Editing a helical minibinder against A7UA95

The target is UniProt protein A7UA95, or possibly one domain of it: ASLSLLSISDLVPDLQFIFFWMSNAIEILYFIQQKSPAYMQTIELMDDKAGSKESLLSATISANEEAMTILEEVIMYTFQQCVYYITKTLYVVLPGLLDCNPFGTEPSSEQCRRAAGVCVCAVCVMPEAVRRVVSVFQTTSDLLQQYQVHSEIQSQMFAYLFFFTNVSLFNQLIDKGPARGWFQRSRVLQIQASVKILLDWAKGAGHNHLAQKFFAKFCSTVTILASPPQQLSQMSWKALCAEHPSLKPVQLHRILTQYQLMAELGPLPIWQPSSEDEAYIYRTVDLLESFENH

The starting binder has 86 residues: SDEAERMAEDARRMIEEAQRLAEQGNHEEAIRLLLEAAEIAARSGDPYLIAKVALTAIVIAFQTGDEDVIRRAEEVLRRAKELMRS

The predicted pose of the binder on its target:
């Protein structure tokens, strides 16, 4: 029952309401932008009797500014409301990515199994936990297209959703990973495979660039943790920082510490932070990311 | 023209009263007034007035919890959009 309350499908009517009014506000913005130059020109061509032309021009400029203020407030409010509903669901379903086993999933039909390389029914072969996350993104995409929401707003929406996913997964991995066994290599490989399914969705939906930018910290973390010990132990601190710029030095240090514990490696001189980074790490105790947009 | 200017002033006054009614929670009367104002605003030739009618209806739709008021706000918006196109 609680899982059905948190399903994205239960929130579709609320999202449809918001997107309907948002798309209409955008249409009104377009109308104003389209009509404003001609109306202003009409005023400028009027007979200037008793100064009424200047008064009308001033009132028109003021009316335009008032309308734009209201419009911006409505669009911002509706965007924030959409994000609130979507991320409420996303927050609940994302932890499942860390616990699922995508390698054990069997295609739901014989036809899907025979055509695995060309099967358009990718959802039928993915773990339920991954399917729930992808469904949030797919439903959001479907609604945005249904209501013809402006492409820039769609991009901002998905940028925020990837950012939210990044922060949520990273924070849970750092905070709960040791107790949950999520740093074990076999588990990390399962997490990496689950993340790849979401990234493949993002690429197919035309949002690859947004995922690359806003989901980078978690993806870098998983990439490091999935690396074979022989390969990773040959990479210096400087090389790792350069390859993974999305990670703060304190975060990279913590990830390498967990990797050493999992791989039963002692401290490696090659992973010693630079003096500058070491000073930063010493001063910084908070490893977690903020959900506030940076 | 003097007629268009008079209509613009009438529409402006009606929209301001609708906004006041909405702030007081009287959304049903605000919507009724907006529907009337839409016709006058369109005849005034001032595109900002008809846009303001539509925007006020959108704001009311988010302020109310009443499905009947929402449906009527949608009617105002639909009518305003028709008038914007003519």
């Amino acid at each position: 029952a609680s899982l059905s309350l948190l399903s994205i499908s239960d929130l579709v009517p609320d999202l449809q309401f918001i997107f309907f009014w948002m798309s209409n506000a955008i249409e009104i913005l377009y109308f104003i932008q389209q009509k404003s130059p001609a109306y202003m020109q009409t005023i400028e061509l009027m007979d200037d009797k008793a100064g009424s032309k200047e008064s009308l021009l001033s009132a028109t400029i003021s009316a335009n500014e008032e309308a734009m203020t209201i419009l911006e407030e409505v669009i911002m409010y509706t965007f924030q409301q959409c994000v609130y509903y979507i991320t409420k669901t996303l927050y609940v379903v994302l932890p499942g990515l860390l616990d699922c086993n995508p390698f054990g999933t069997e295609p739901s039909s014989e036809q899907c199994r025979r055509a695995a390389g060309v099967c358009v029914c990718a959802v039928c072969v993915m773990p339920e936990a991954v399917r729930r996350v992808v469904s949030v993104f797919q439903t959001t995409s479907d609604l945005l297209q249904q209501y013809q929401v402006h492409s820039e707003i769609q991009s901002q929406m998905f940028a925020y959703l990837f950012f939210f996913t990044n922060v949520s997964l990273f924070n849970q991995l750092i905070d709960k990973g040791p107790a949950r066994g999520w740093f074990q290599r076999s588990r990390v490989l399962q997490i990496q495979a689950s993340v790849k399914i979401l990234l493949d969705w993002a690429k197919g939906a035309g949002h690859n660039h947004l995922a690359q930018k806003f989901f980078a910290k978690f993806c870098s973390t998983v990439t490091i943790l999935a690396s074979p010990p022989q390969q990773l132990s040959q990479m210096s601190w400087k090389a790792l920082c350069a390859e993974h710029p999305s990670l703060k030095p304190v975060q990279l240090h913590r990830i390498l510490t967990q990797y050493q514990l999992m791989a039963e490696l002692g401290p490696l001189p090659i992973w010693q932070p630079s003096s500058e980074d070491e000073a930063y790490i010493y001063r910084t105790v908070d490893l977690l990311e903020s959900f506030e947009n940076h | 023209s003097d007629e268009a200017e008079r209509m613009a002033e009438d529409a402006r006054r009606m929209i301001e009263e609708a906004q006041r009614l909405a702030e007081q929670g009287n959304h049903e009367e605000a919507i009724r007034l907006l529907l009337e104002a839409a016709e006058i605003a369109a005849r005034s030739g001032d595109p900002y007035l008809i846009a303001k009618v539509a925007l006020t209806a959108i704001v009311i739709a988010f302020q109310t919890g009443d499905e009947d008021v929402i449906r009527r706000a949608e009617e105002v918006l639909r009518r305003a959009k028709e008038l914007m196109r003519s």

The site is a largely hydrophobic helical surface, with target Phe17, Phe20 and Trp21 toward one end and target Phe31, Ile32 and Tyr39 toward the other. The binder covers it with helices 3 and 4, forming salt bridges to target Glu27 and Glu66. All structures and binding changes here are computed rather than measured.

Is binding lower or higher after E74Y and L77T?

Result: Far lower, as predicted. On binder helix 4, Glu74 and Leu77 originally rest against target Phe20 and Trp21. After the edits, the binder cannot be placed reliably. Tyrosine may crowd those rings, or the smaller, more polar threonine may cover them poorly. The starting design remains the running best.

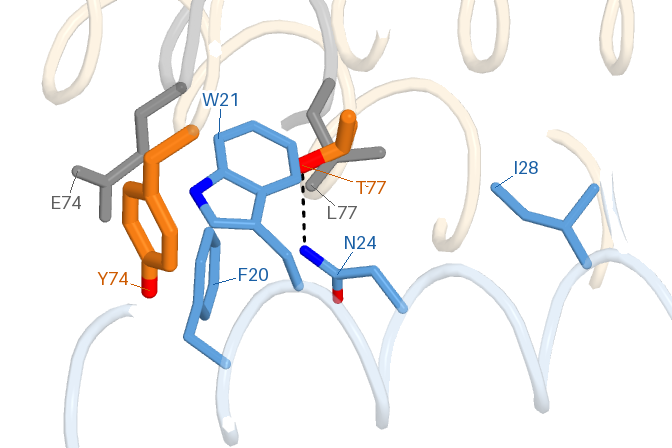
E74Y and L77T near target Phe20, Trp21 and Asn24, with old side chains gray, new ones orange and target residues blue. The close-ups each come from a single predicted structure, whose polar contacts are dashed; the description keeps to bonds found in a majority of the models.

How do F62L and K81R affect the favourability of binding?

Result: It is predicted to go up, making this the running best. On binder helix 3, Leu62 keeps phenylalanine's contacts with target Trp21, Tyr77 and Thr78 but leaves target Phe17. On helix 4, Arg81 preserves lysine's hydrogen bond to target Asn24 and salt bridge to target Glu27, while binder Arg85 loses its own bridge. Leucine may fit more easily among the rings, though neither edit is tested alone.

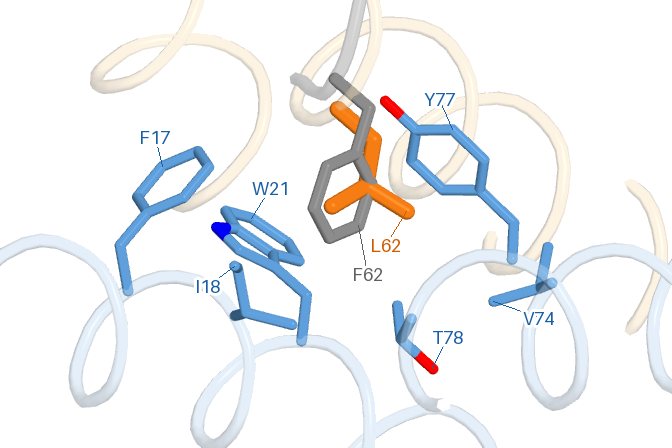
F62L beside target Phe17, Trp21, Tyr77 and Thr78.

Do I50L, A51V and I60L compromise recognition of the target?

Result: Yes, predicted recognition suffers badly, and the edits are dropped. All lie on binder helix 3. Ala51 touches target Ile32, and valine also reaches target Ile28 and Phe31. Positions 50 and 60 make no lasting contact either way. Some packing disappears elsewhere, including binder Ile58 against target Ala25, but the contacts do not explain so large a fall.

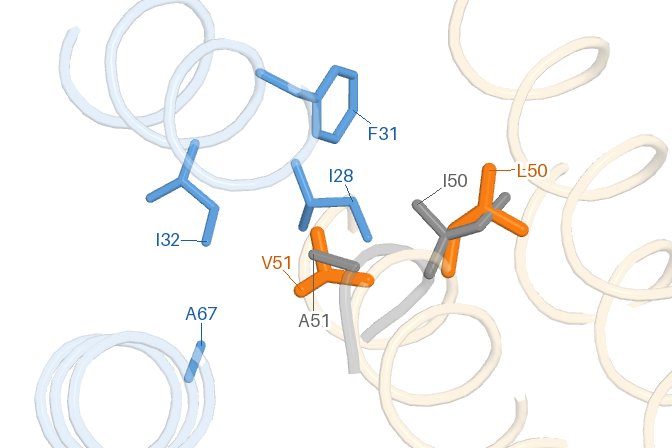
A51V and I50L near target Ile28, Phe31 and Ile32.

Would a design with R12K, A38V, A51V and R81K bind better or worse than the running best?

Result: Neither; it is expected to bind about the same and is set aside. Binder Val51 again spans target Ile28, Phe31 and Ile32, so valine can be tolerated here. Lys81 keeps arginine's polar bonds, while Lys12 and Val38, on binder helices 1 and 2, do not engage the target.

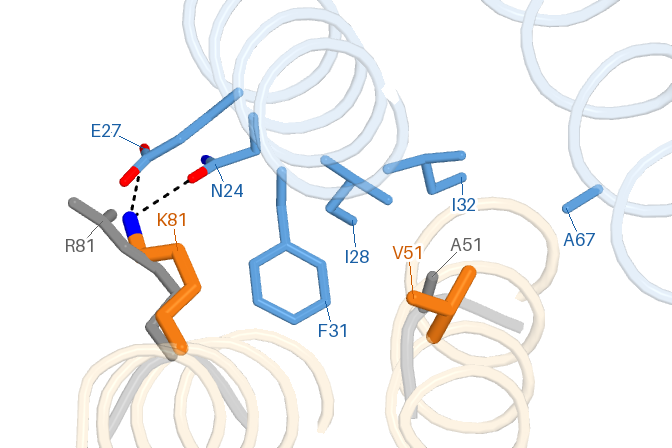
A51V and R81K with target Asn24, Glu27, Phe31 and Ile32.

Is the combination of E9L, I50L and I60L affinity-enhancing, affinity-reducing or neutral?

Result: Neutral in the prediction, so the running best stands. Binder Leu50 picks up target Phe31, Arg81 loses its salt bridge, and positions 9 and 60 stay off the interface. Each edit from the earlier I50L, A51V and I60L design has now been tolerated elsewhere, suggesting that its penalty depends on the combination.

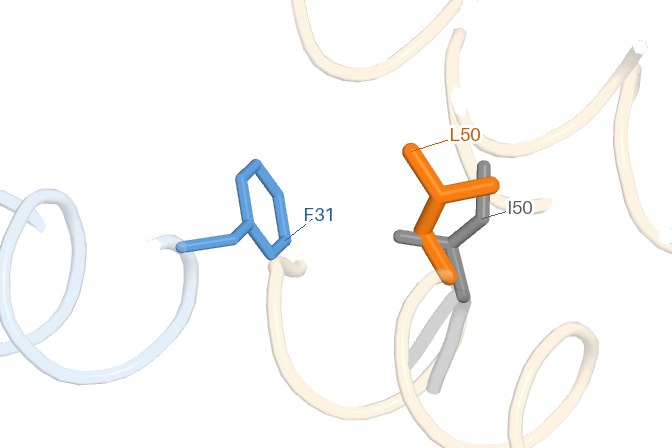
I50L next to target Phe31.

Which direction does binding move with L77F and R81K?

Result: Nowhere; modelled binding stays flat, and neither edit is kept. Binder Phe77 retains leucine's contacts with target Trp21 and Asn24 and extends to target Ile28. Lys81 holds the salt bridge but loses the hydrogen bond. There seems to be room for a ring at 77, with no evident reward.

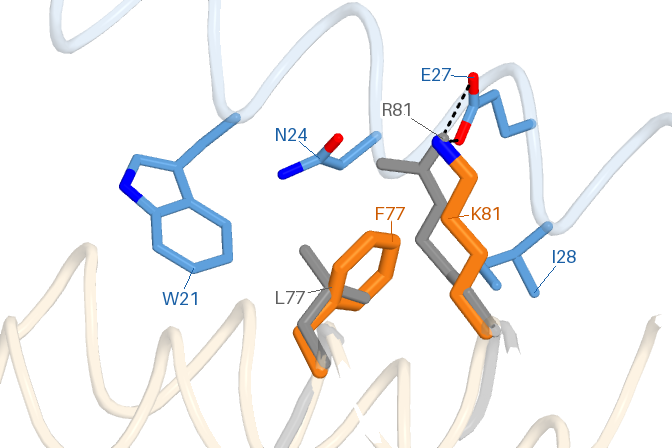
L77F and R81K near target Trp21, Asn24, Glu27 and Ile28.

Is binding lower or higher after I70M and R81K?

Result: Essentially the same by computation, leaving the running best unchanged. On binder helix 4, Ile70 leans on target Phe17, whereas methionine only grazes target Trp21. Lys81 keeps both polar bonds. The contact with target Phe17 therefore looks dispensable here.

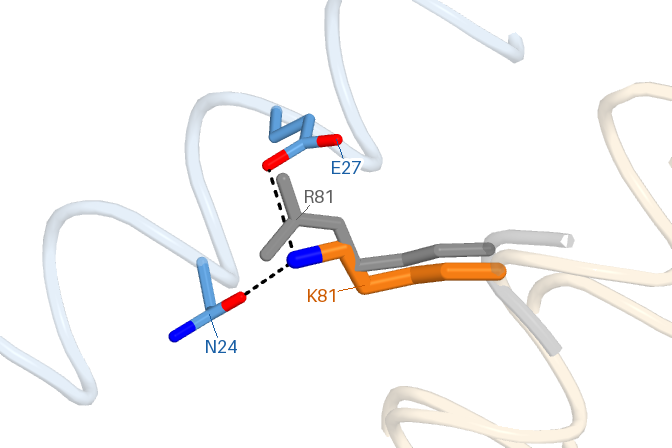
R81K beside target Asn24 and Glu27.

How is the favourability of binding affected by L55I, T56R and R81K?

Result: It is predicted to rise slightly, and all three edits enter the running best. On binder helix 3, Ile55 meets the same hydrophobic patch as leucine: target Ile28, Ala67, Ile70 and Leu71. Unlike threonine, Arg56 brushes target Glu66 and Ile70, perhaps adding a weak attraction to the glutamate. With Lys81 back, binder Arg85 again pairs with target Glu27. Any of these changes could contribute.

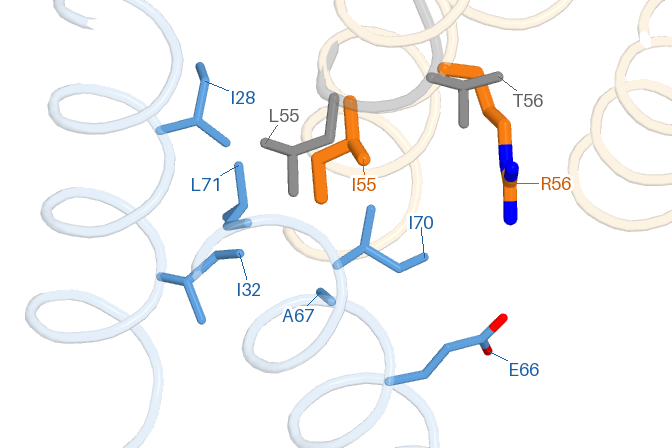
L55I and T56R with target Ile28, Glu66, Ala67, Ile70 and Leu71.

Do I55L, R56T and V59M compromise recognition?

Result: Yes, slightly, according to the prediction, so they are discarded. Binder Leu55 covers the same patch plus target Ala25, while Thr56 no longer reaches target Glu66. Further along helix 3, Met59 settles against target Glu73 and Val74, where valine made only glancing contact. Extra contacts do not guarantee a better design.

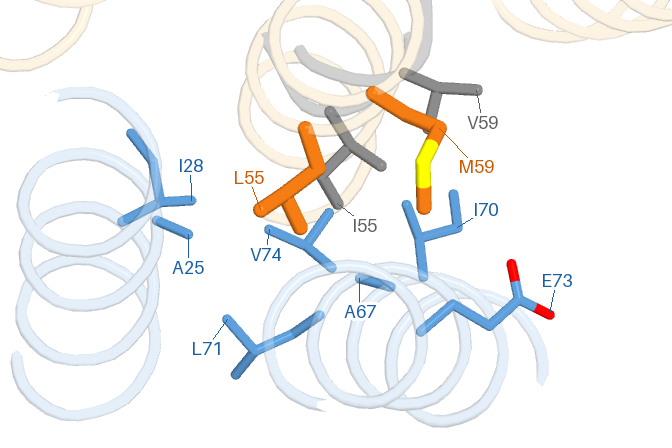
I55L and V59M near target Ala25, Ile70, Glu73 and Val74.

Would a design with M84L and R85Y bind better or worse than the running best?

Result: Predicted binding is about the same, and the edits are not adopted. At the end of binder helix 4, Leu84 keeps methionine's contact with target Phe31 but loses target Ile28. Tyr85 exchanges the salt bridge to target Glu27 for a hydrogen bond and lies against target Phe31, possibly an even trade.

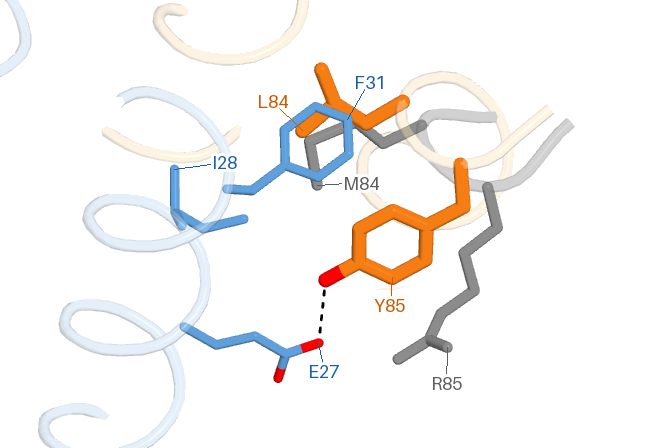
M84L and R85Y beside target Glu27, Ile28 and Phe31.

Are I55L, R56T and A57S together affinity-enhancing, affinity-reducing or neutral?

Result: Neutral as modelled, so the running best holds. Binder Leu55 keeps isoleucine's partners, Thr56 gives up the light touch on target Glu66, and Ser57 loses alanine's faint contact with target Trp21. Any advantage of Ile55 and Arg56 appears small.

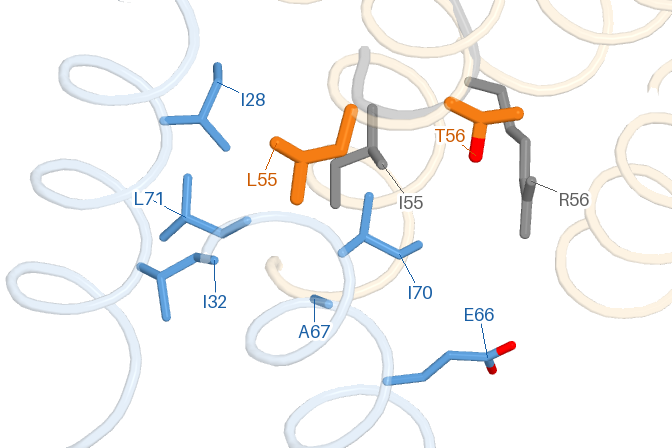
I55L and R56T near target Glu66, Ala67, Ile70 and Leu71.

Which way does binding move with A38V and I60L?

Result: Computed binding stays level, and both edits are left behind. These positions on binder helices 2 and 3 have no persistent target contact before or after, which may be why modest hydrophobic swaps matter little here.

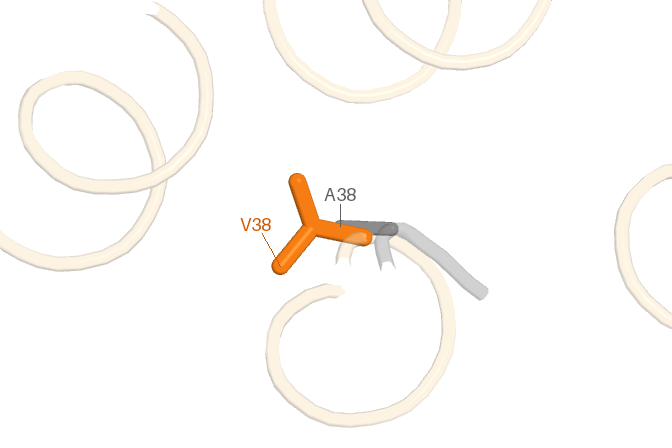
A38V, with no target residue close enough to be drawn.

Is binding lower or higher after E9L, G45N and A51V?

Result: Slightly higher in the prediction, and this becomes the running best. Binder Leu9, on helix 1, stays off the target, while Asn45 in the loop newly skims target Tyr39. Val51 keeps alanine's contact with target Ile32 but loses target Phe31. Nearby, binder Tyr48 leaves target Ile32, gaining contact with target Ala63 and a hydrogen bond to target Asn64. That bond also appears in the earlier Val51 designs, so it cannot alone explain the gain.

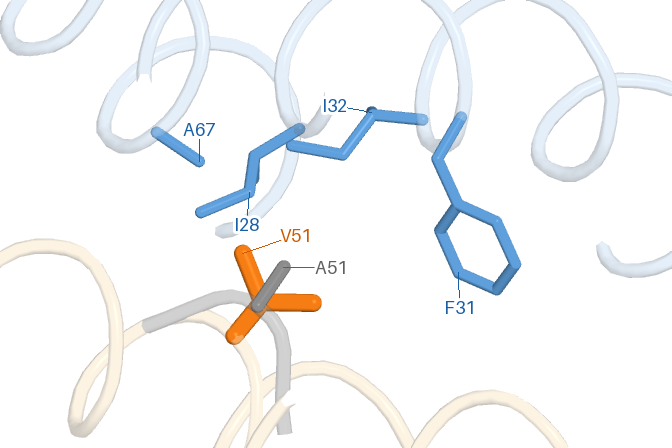
A51V among target Ile28, Phe31, Ile32 and Ala67.

How do K52N, L62I and M84W affect the favourability of binding?

Result: It is predicted to be about unchanged, and the edits are not kept. Neutral Asn52 on binder helix 3 loses lysine's salt bridge to target Glu66. Ile62 stays on target Trp21 but trades target Thr78 for target Val74 and Tyr77. Trp84 covers target Ile28 and Phe31, as methionine does. Either the bridge matters little or the other edits offset its loss.

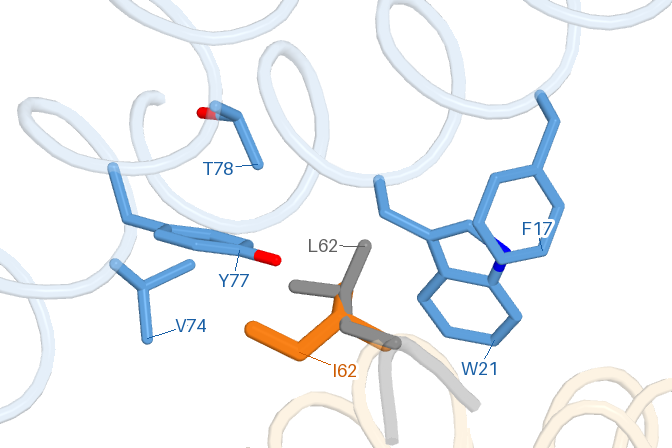
L62I near target Trp21, Val74, Tyr77 and Thr78.

The overall best design carries E9L, G45N, A51V, L55I, T56R and F62L, and is predicted to bind far better than the start: SDEAERMALDARRMIEEAQRLAEQGNHEEAIRLLLEAAEIAARSNDPYLIVKVAIRAIVIALQTGDEDVIRRAEEVLRRAKELMRS

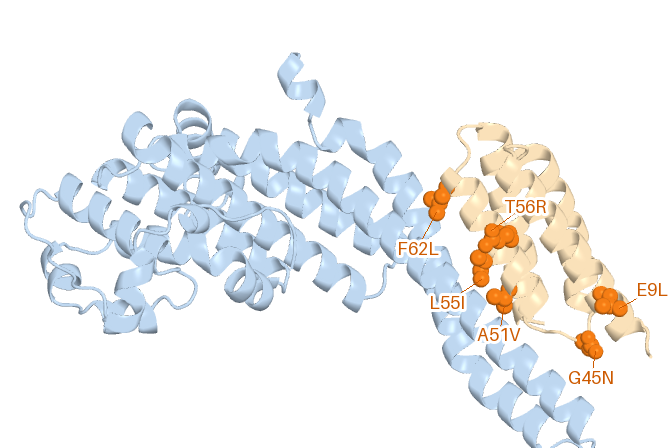
The final complex, with the target pale blue, the binder pale orange and side chains that differ from the start as orange spheres.

The predictions favor a hydrophobic binder face with polar edges. Binder Ile58, Ala61, Leu62 and Leu77 surround target Trp21, joined by Glu74, while isoleucine or leucine at 55 covers target Ala67, Ile70 and Leu71. A small hydrophobic residue at 51 meets target Ile32, and a larger one at 84 meets target Phe31. Binder Tyr48, never varied, hydrogen-bonds to target Ser36 and Asn64. Lysine or arginine at 81 complements target Asn24 and Glu27, while the bridge from binder Lys52 to target Glu66 seems more negotiable. The combinations to avoid, on these predictions, are E74Y with L77T, and I50L with A51V and I60L.